Mutating a minibinder against Gemmatimonas CheD

The target was the probable chemoreceptor glutamine deamidase CheD from Gemmatimonas, or possibly one domain of it. The site consisted mostly of loops, and a 63-residue minibinder met it with two helices. Every structure and binding outcome here was a computed prediction, with no experimental measurement behind it.

Target sequence: MTTLINVPIADLAVATADSTLVTTGLGSCVAIALHDARQQVGALAHVLLPHAALSSQAPREGKFPSTAVPAMLARMRALGATGEIHARLIGGASMFGPLLPAGAVGLGVRNVKAARQACADHAVPIVGEEVGGTMGRSVYFHVGTGAVQVRTVRGDHVEL

Starting binder: MDEKMVRRFLREYFKAYGRYITTKRAQEDNYEMILYIMKVYHGINSPENIKRVRELFDEFLNQ

The two are predicted to dock like this:
């Protein structure tokens, strides 16, 4: 039995082996799951937007990949994550494609690109992705095992 | 500003995300995403038009 910790939109959490980090409502947003398998420490962020340039508010660290990744790494290290840390990315769906101008690069694509860049900027290898498509997703990240279960709104599921 | 487009977008947005917009913090985060979409994809950048987007968002919150 594991403890469920919900990670809301624009937020992040860090946990250890006894926890499952959960986030729901991933449309165009991206979840970034970080894992230190040796130390069994994990973090999950539900990032909102690709960057802060258009934001008028002081951002919580979980809003953008560029702030979320370093914040998660720092908090994981504070919990003893001294091993290699790997990333998995989930989400980035094209939720409103027909409502955008023809030929526009959708918000989901922009969020995935920003998440990839943030991981690269901090030397965190991405070891799995379940990104794109047109359906909303939920993530269940079992920190002890490292398993990332992804469920769609239709009830399909995959494990990363 | 194409207000019909904004209302159609908000309708679809609340259909997809409305169940998650339950706290004041969630309201502001979702508004920020909507505003990003309006600015980046629809060129809605004047203060008058931004104010109107907020009014429409608030209208949908209260339905």
């Amino acid at each position: 039995m594991t403890t469920l910790i919900n990670v809301p939109i624009a937020d992040l959490a860090v946990a250890t082996a006894d926890s499952t980090l959960v986030t729901t409502g991933l449309g165009s947003c991206v979840a970034i799951a970080l894992h230190d398998a040796r130390q069994q420490v994990g973090a999950l962020a539900h990032v909102l937007l690709p960057h802060a340039a258009l934001s008028s508010q002081a951002p919580r660290e979980g809003k953008f990949p560029s702030t979320a990744v370093p914040a998660m790494l720092a908090r994981m290290r504070a919990l003893g994550a001294t091993g290699e840390i790997h990333a998995r990315l989930i989400g980035g769906a094209s939720m409103f494609g027909p409502l955008l101008p023809a030929g526009a690069v959708g918000l989901g694509v922009r969020n995935v690109k920003a998440a990839r860049q943030a991981c690269a900027d901090h030397a965190v290898p991405i070891v799995g992705e379940e990104v794109g498509g047109t359906m909303g997703r939920s993530v269940y990240f079992h920190v002890g095992t490292g398993a990332v279960q992804v469920r769609t709104v239709r009830g399909d599921h995959v494990e990363l | 500003m194409d207000e019909k487009m904004v209302r159609r977008f908000l309708r679809e947005y609340f259909k997809a995300y409305g169940r998650y917009i339950t706290t004041k913090r969630a309201q502001e985060d979702n508004y920020e995403m909507i505003l990003y979409i309006m600015k980046v994809y629809h060129g809605i950048n004047s203060p008058e038009n931004i104010k109107r987007v907020r009014e429409l968002f608030d209208e949908f919150l209260n339905q």

The binder's first helix gathered R8, F9, E12, Y13 and Y17 around the target's hydrophobic F96 and L99. On its second helix, R25, D29 and E32 faced a charged patch of target residues D11, R60 and K63. Further along, binder M33, Y36 and I37 covered a leucine-rich surface, while Y41 and H42 met the target's stretch from L99 to R110. This design was the first running best.

1. Seemingly, the R25E variant had lower predicted affinity than the running best. Binder R25 had formed a salt bridge with target D11 while lying against the like-charged R60. Glutamate lost the bridge and only grazed R60. Bringing a negative charge near D11 may have been unfavorable.

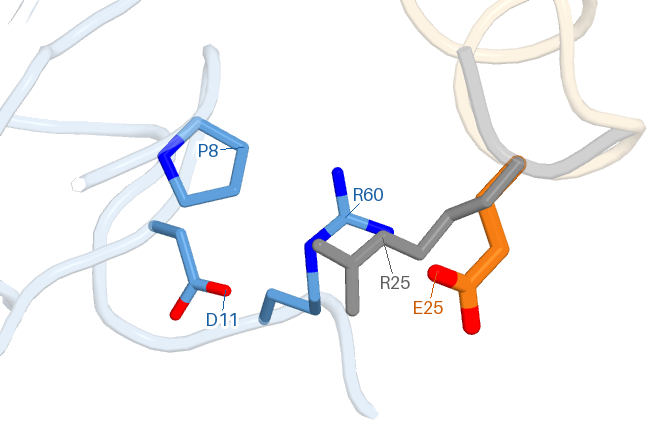
R25E beside target D11 and R60, with the old side chain gray, the new one orange and target residues blue. The close-ups each come from a single predicted structure, whose polar contacts are dashed; only those that persist from model to model count as bonds in the text.

2. With Y41Q, the binder's modelled hold loosened. The tyrosine had rested against target L100, P101 and A104 through G106, hydrogen bonding to R110 and the backbone of V105 and L107. Glutamine kept only L100, G106 and the L107 bond. Despite new contacts elsewhere, this loop appeared to need a broad ring that also offered a polar group.

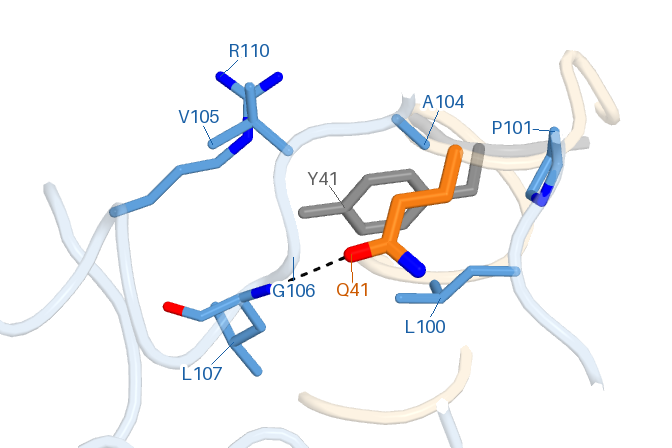
Y41Q among target L100, P101, V105, L107 and R110.

3. R25Q was likely a wash for predicted binding. Glutamine gave up the salt bridge to target D11 but hydrogen bonded to R60, while binder D29 lost its bridge to target K63. The new bond and relief from charge repulsion may have balanced the losses. Ties were not carried forward, so arginine stayed.

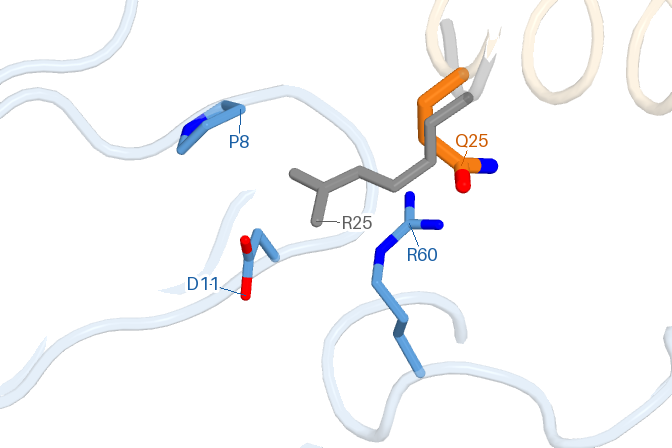
R25Q with target P8, D11 and R60.

4. After E32D, the computed complex stayed about as strong as before. Aspartate, shorter by a carbon, no longer reached target L48, L49 or S55, but it preserved the salt bridge to K63. This suggested that the charge pair mattered more than the side chain's length.

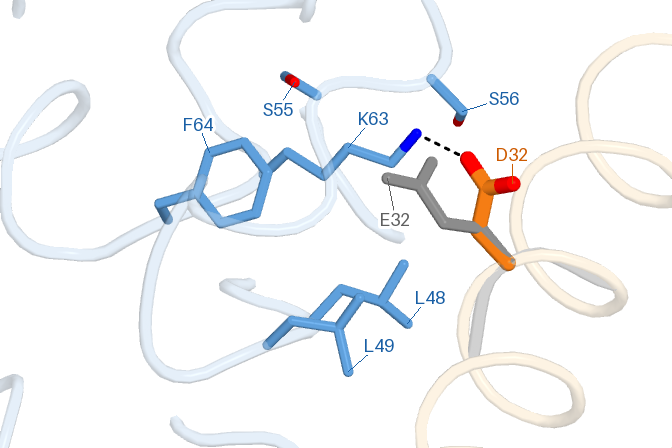
E32D near target L48, L49, S55 and K63.

5. If the binder carried F9L, its complex was expected to form about as readily. On the first helix, phenylalanine had touched target F96 and L99, whereas leucine reached only L99. Other binder residues still covered F96, perhaps making the smaller hydrophobic side chain sufficient in this setting.

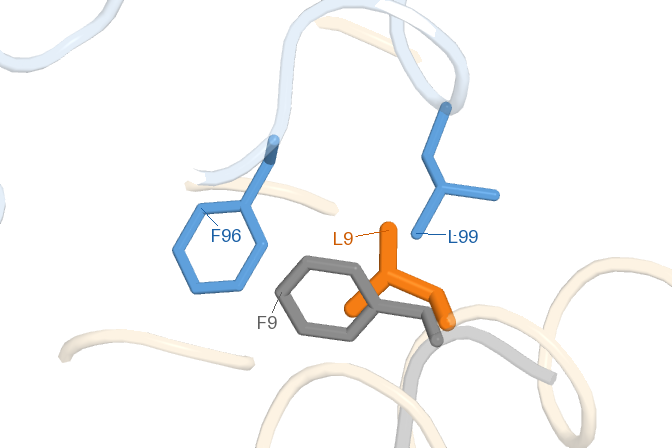
F9L beside target F96 and L99.

6. The R25Y variant, set against the running best, was predicted to bind more weakly. Tyrosine lost the bridge to target D11 and scarcely met R60, and contacts with target L54 and S55 disappeared elsewhere. Unlike glutamine, the bulky ring supplied no replacement hydrogen bond, which may explain the difference.

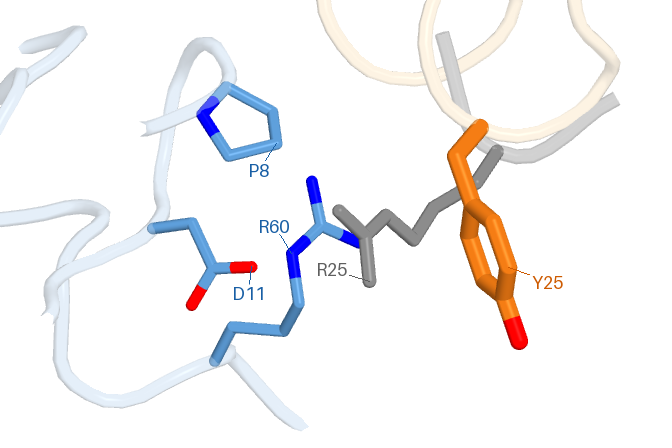
R25Y with target P8, D11 and R60.

7. The Y20F variant's computed affinity was higher than that of the running best. This first-helix tyrosine had touched target G25, yet phenylalanine, lacking the hydroxyl, made no lasting target contact. Elsewhere, binder E32 traded its hydrogen bond with target S55 for bonds to the A53 and L54 backbone, and binder H42 lost its bond to target L99. The local contacts did not explain the gain, though a shift in pose might have contributed. Y20F was carried forward.

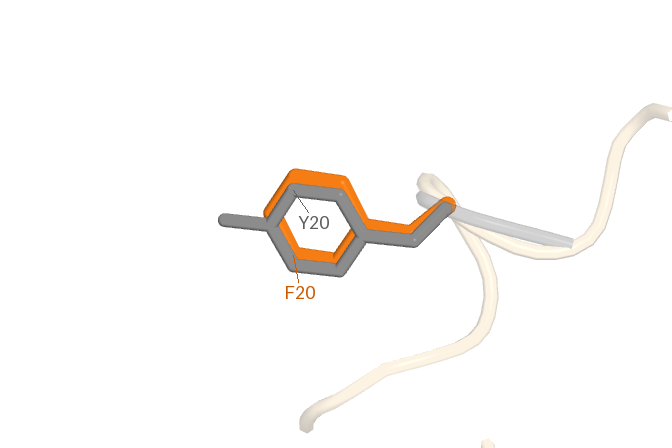
Y20F, with the old binder laid onto the new pose and no target residue near enough to draw.

8. With F9L, now on the Y20F background, the predicted hold loosened. Both side chains touched only target L99 here, but binder D29 lost its bridge to target K63, and E32 lost its new backbone bonds. The cause was unclear, but a mutation tolerated in one background had become costly in another.

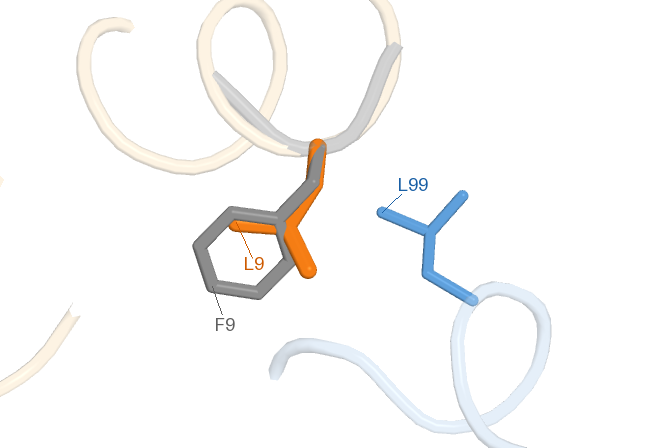
F9L beside target L99, with the old binder laid onto the new pose.

9. E32W was likely a large setback for modelled binding. Tryptophan leaned against target L54 and K63 but lost the salt bridge to K63 and the backbone bonds to A53 and L54. Given the earlier tolerance of aspartate, this position seemed to suit a compact acid much better than a large, neutral ring.

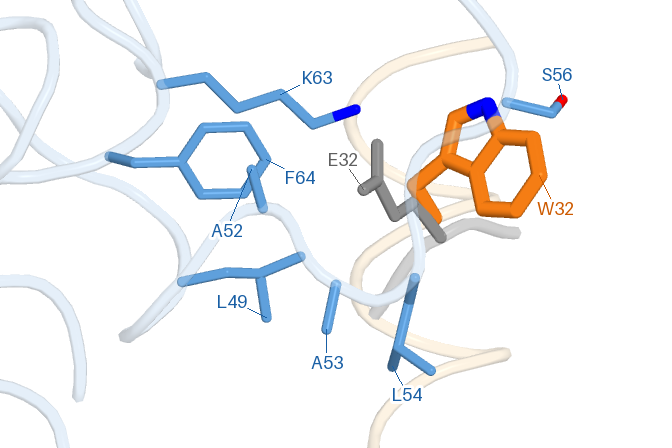
E32W among target L49, A53, L54 and K63.

10. Following Y36W, the complex kept about the same predicted strength. Binder Y36 had nestled against target L49, P50, H51, A53 and L107. Tryptophan retained them all, reached R110 and hydrogen bonded to the H51 backbone. A larger aromatic ring apparently fitted, but its extra contacts brought no clear benefit, and tyrosine stayed.

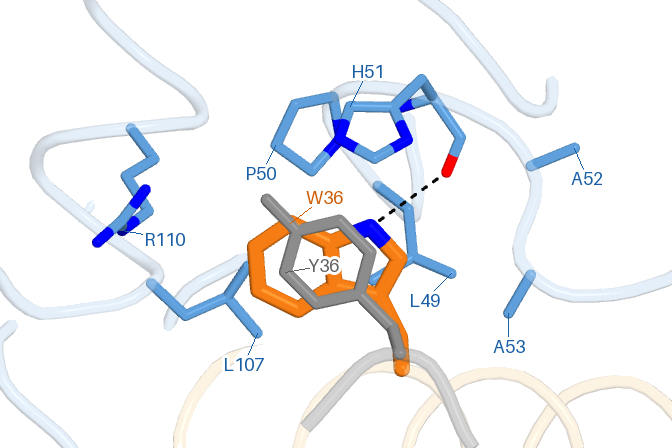
Y36W among target L49, P50, H51, L107 and R110.

11. If the binder took on K39L, its complex was predicted to form about as readily. This second-helix lysine had hydrogen bonded to the backbone of target A53, whereas leucine made nonpolar contact with A53 and L54, possibly an even trade. Binder D29 and E32 lost the same bonds as in variant 8, so those losses did not always signal a penalty.

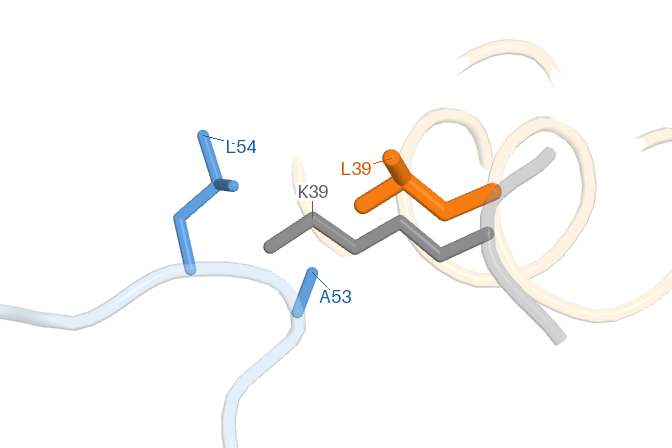
K39L beside target A53 and L54.

12. So, R25D versus the running best: the variant bound far more weakly in the prediction. Arginine had engaged target D11 and, in this pose, the I9 backbone. Aspartate lost both and formed a salt bridge with R60 instead. As with glutamate, an acid near D11 seemed costly, even with a positive partner available.

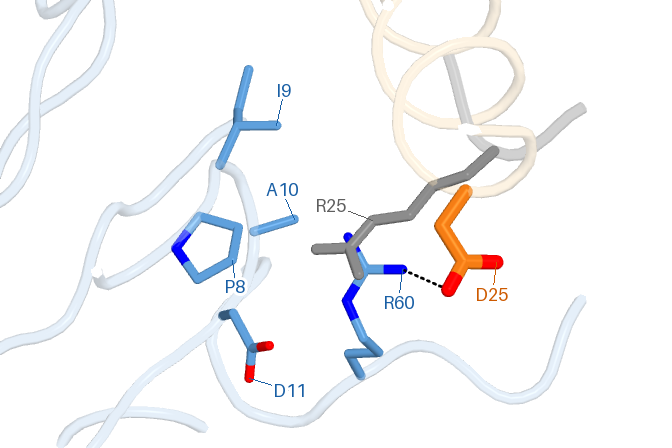
R25D near target I9, D11 and R60.

13. Seemingly, the Y36M variant had far lower computed affinity than the running best. Methionine kept target L49 and L107 but let go of P50, H51 and A53, while binder E32 lost its backbone bonds to the same loop. A flexible chain probably could not replace the flat surface that tyrosine and tryptophan both offered.

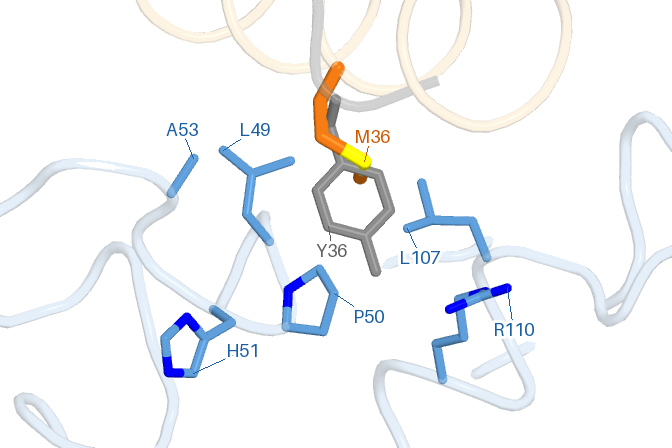
Y36M among target L49, P50, H51, A53 and L107.

14. With N30Y, the binder's predicted hold tightened. The second-helix asparagine had made no consistent target contact, but tyrosine reached the hydrophobic I9. Binder E12 and A16 also settled against target F96, and Y17 bonded to the target's S28 backbone, although D29 and E32 lost some polar contacts. Covering I9 and reseating the first helix may both have helped. N30Y joined Y20F in the running best.

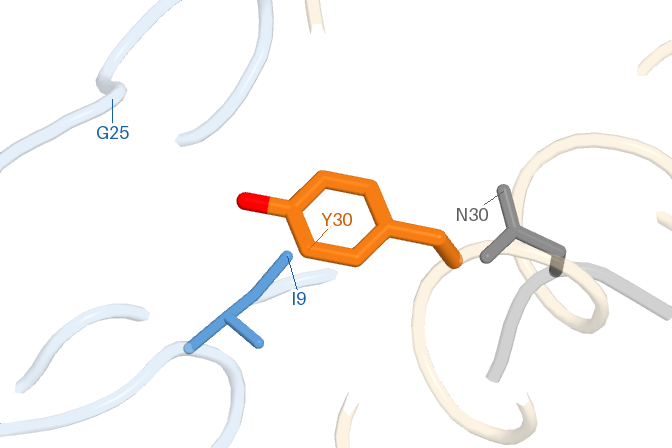
N30Y with target I9 and G25.

15. R25Q, retried on this new background, was again likely a wash in the model. Glutamine once more replaced the salt bridge to target D11 with a hydrogen bond to R60. The repeat supported the inference that a neutral, polar side chain could stand in for arginine.

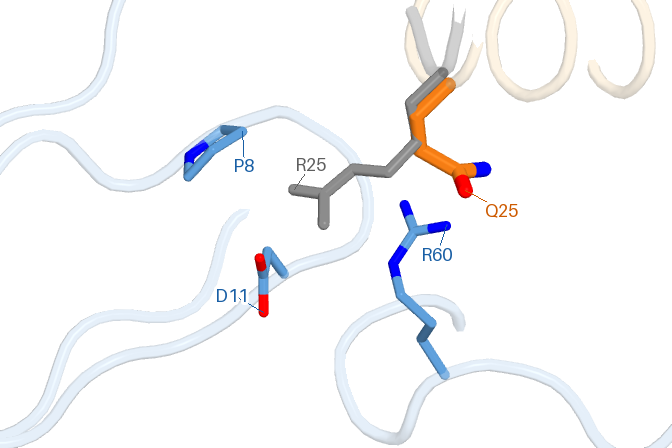
R25Q beside target P8, D11 and R60.

16. After K39R, the modelled complex remained about as stable. Lysine and arginine each lay against target L54, and nothing changed elsewhere. With the charge preserved and no new partner for the larger head group, there was apparently little to gain.

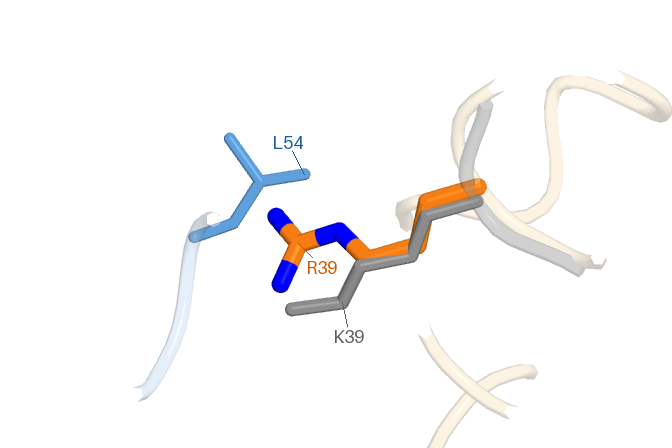
K39R beside target L54.

17. If the binder underwent H42F, its complex was expected to form more readily. By now, this second-helix histidine only brushed target L99, L100 and P101. Phenylalanine sat firmly against L100 and P101, whose nonpolar side chains plausibly suited it better than the polar imidazole. H42F was kept.

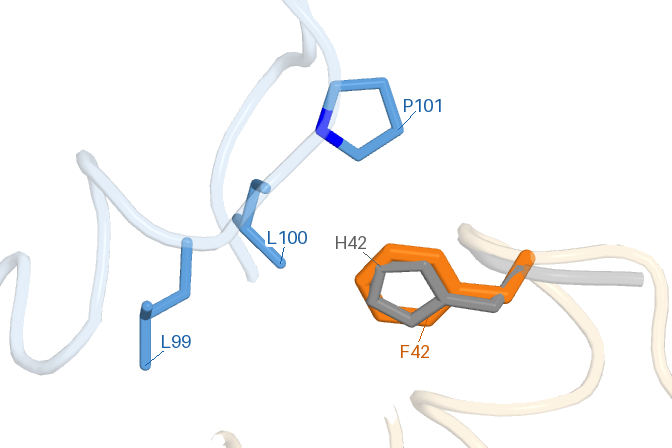
H42F near target L99, L100 and P101.

18. So, Y36M versus the updated running best: the variant was again predicted to bind far more weakly. Methionine held target L49 and L107 and gained L54, but lost P50. Binder E32 and Y41 also lost some packing. Both methionine variants had given up P50 while tryptophan had kept it, suggesting that a ring against this proline mattered.

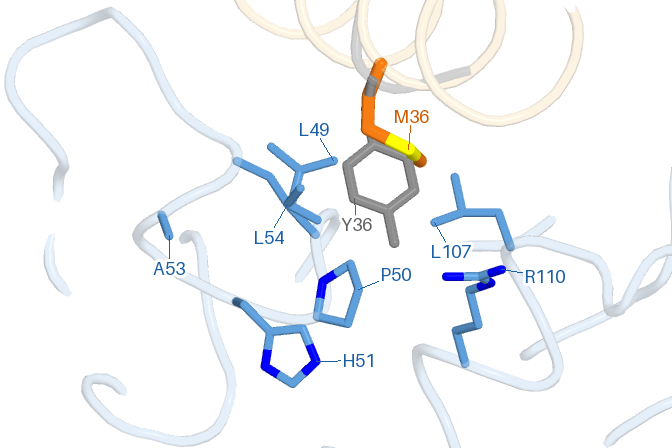
Y36M among target L49, P50, L54 and L107.

The best design overall combined Y20F, N30Y and H42F. It was predicted to bind far better than the start, and its interface was modelled with confidence.

Final binder: MDEKMVRRFLREYFKAYGRFITTKRAQEDYYEMILYIMKVYFGINSPENIKRVRELFDEFLNQ

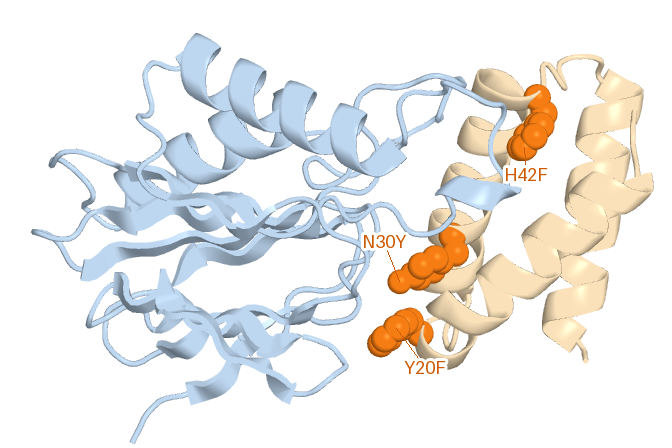
The whole final complex, with the target pale blue, the binder pale orange and the side chains changed by Y20F, N30Y and H42F as orange spheres.

For this target, the predictions favored a second helix anchored by aromatic residues: tyrosine or tryptophan at binder position 36 against target P50 and nearby leucines, and tyrosine at 41 to cover and hydrogen bond with the loop around target V105. They also favored tyrosine at 30 over target I9 and phenylalanine at 42 against target L100 and P101. Binder M33 and I37 added hydrophobic contact with target L107 but were never varied. On the first helix, which covered target F96 and L99, phenylalanine was the safer choice at 9. It was also preferred at 20, where it touched target G25 in the final model.

At the charged patch, the predictions favored an acid at binder position 32 to pair with target K63, and arginine or glutamine at 25, while position 39 tolerated lysine, arginine or leucine. They argued against an acid or tyrosine at 25, tryptophan at 32, methionine at 36 and glutamine at 41.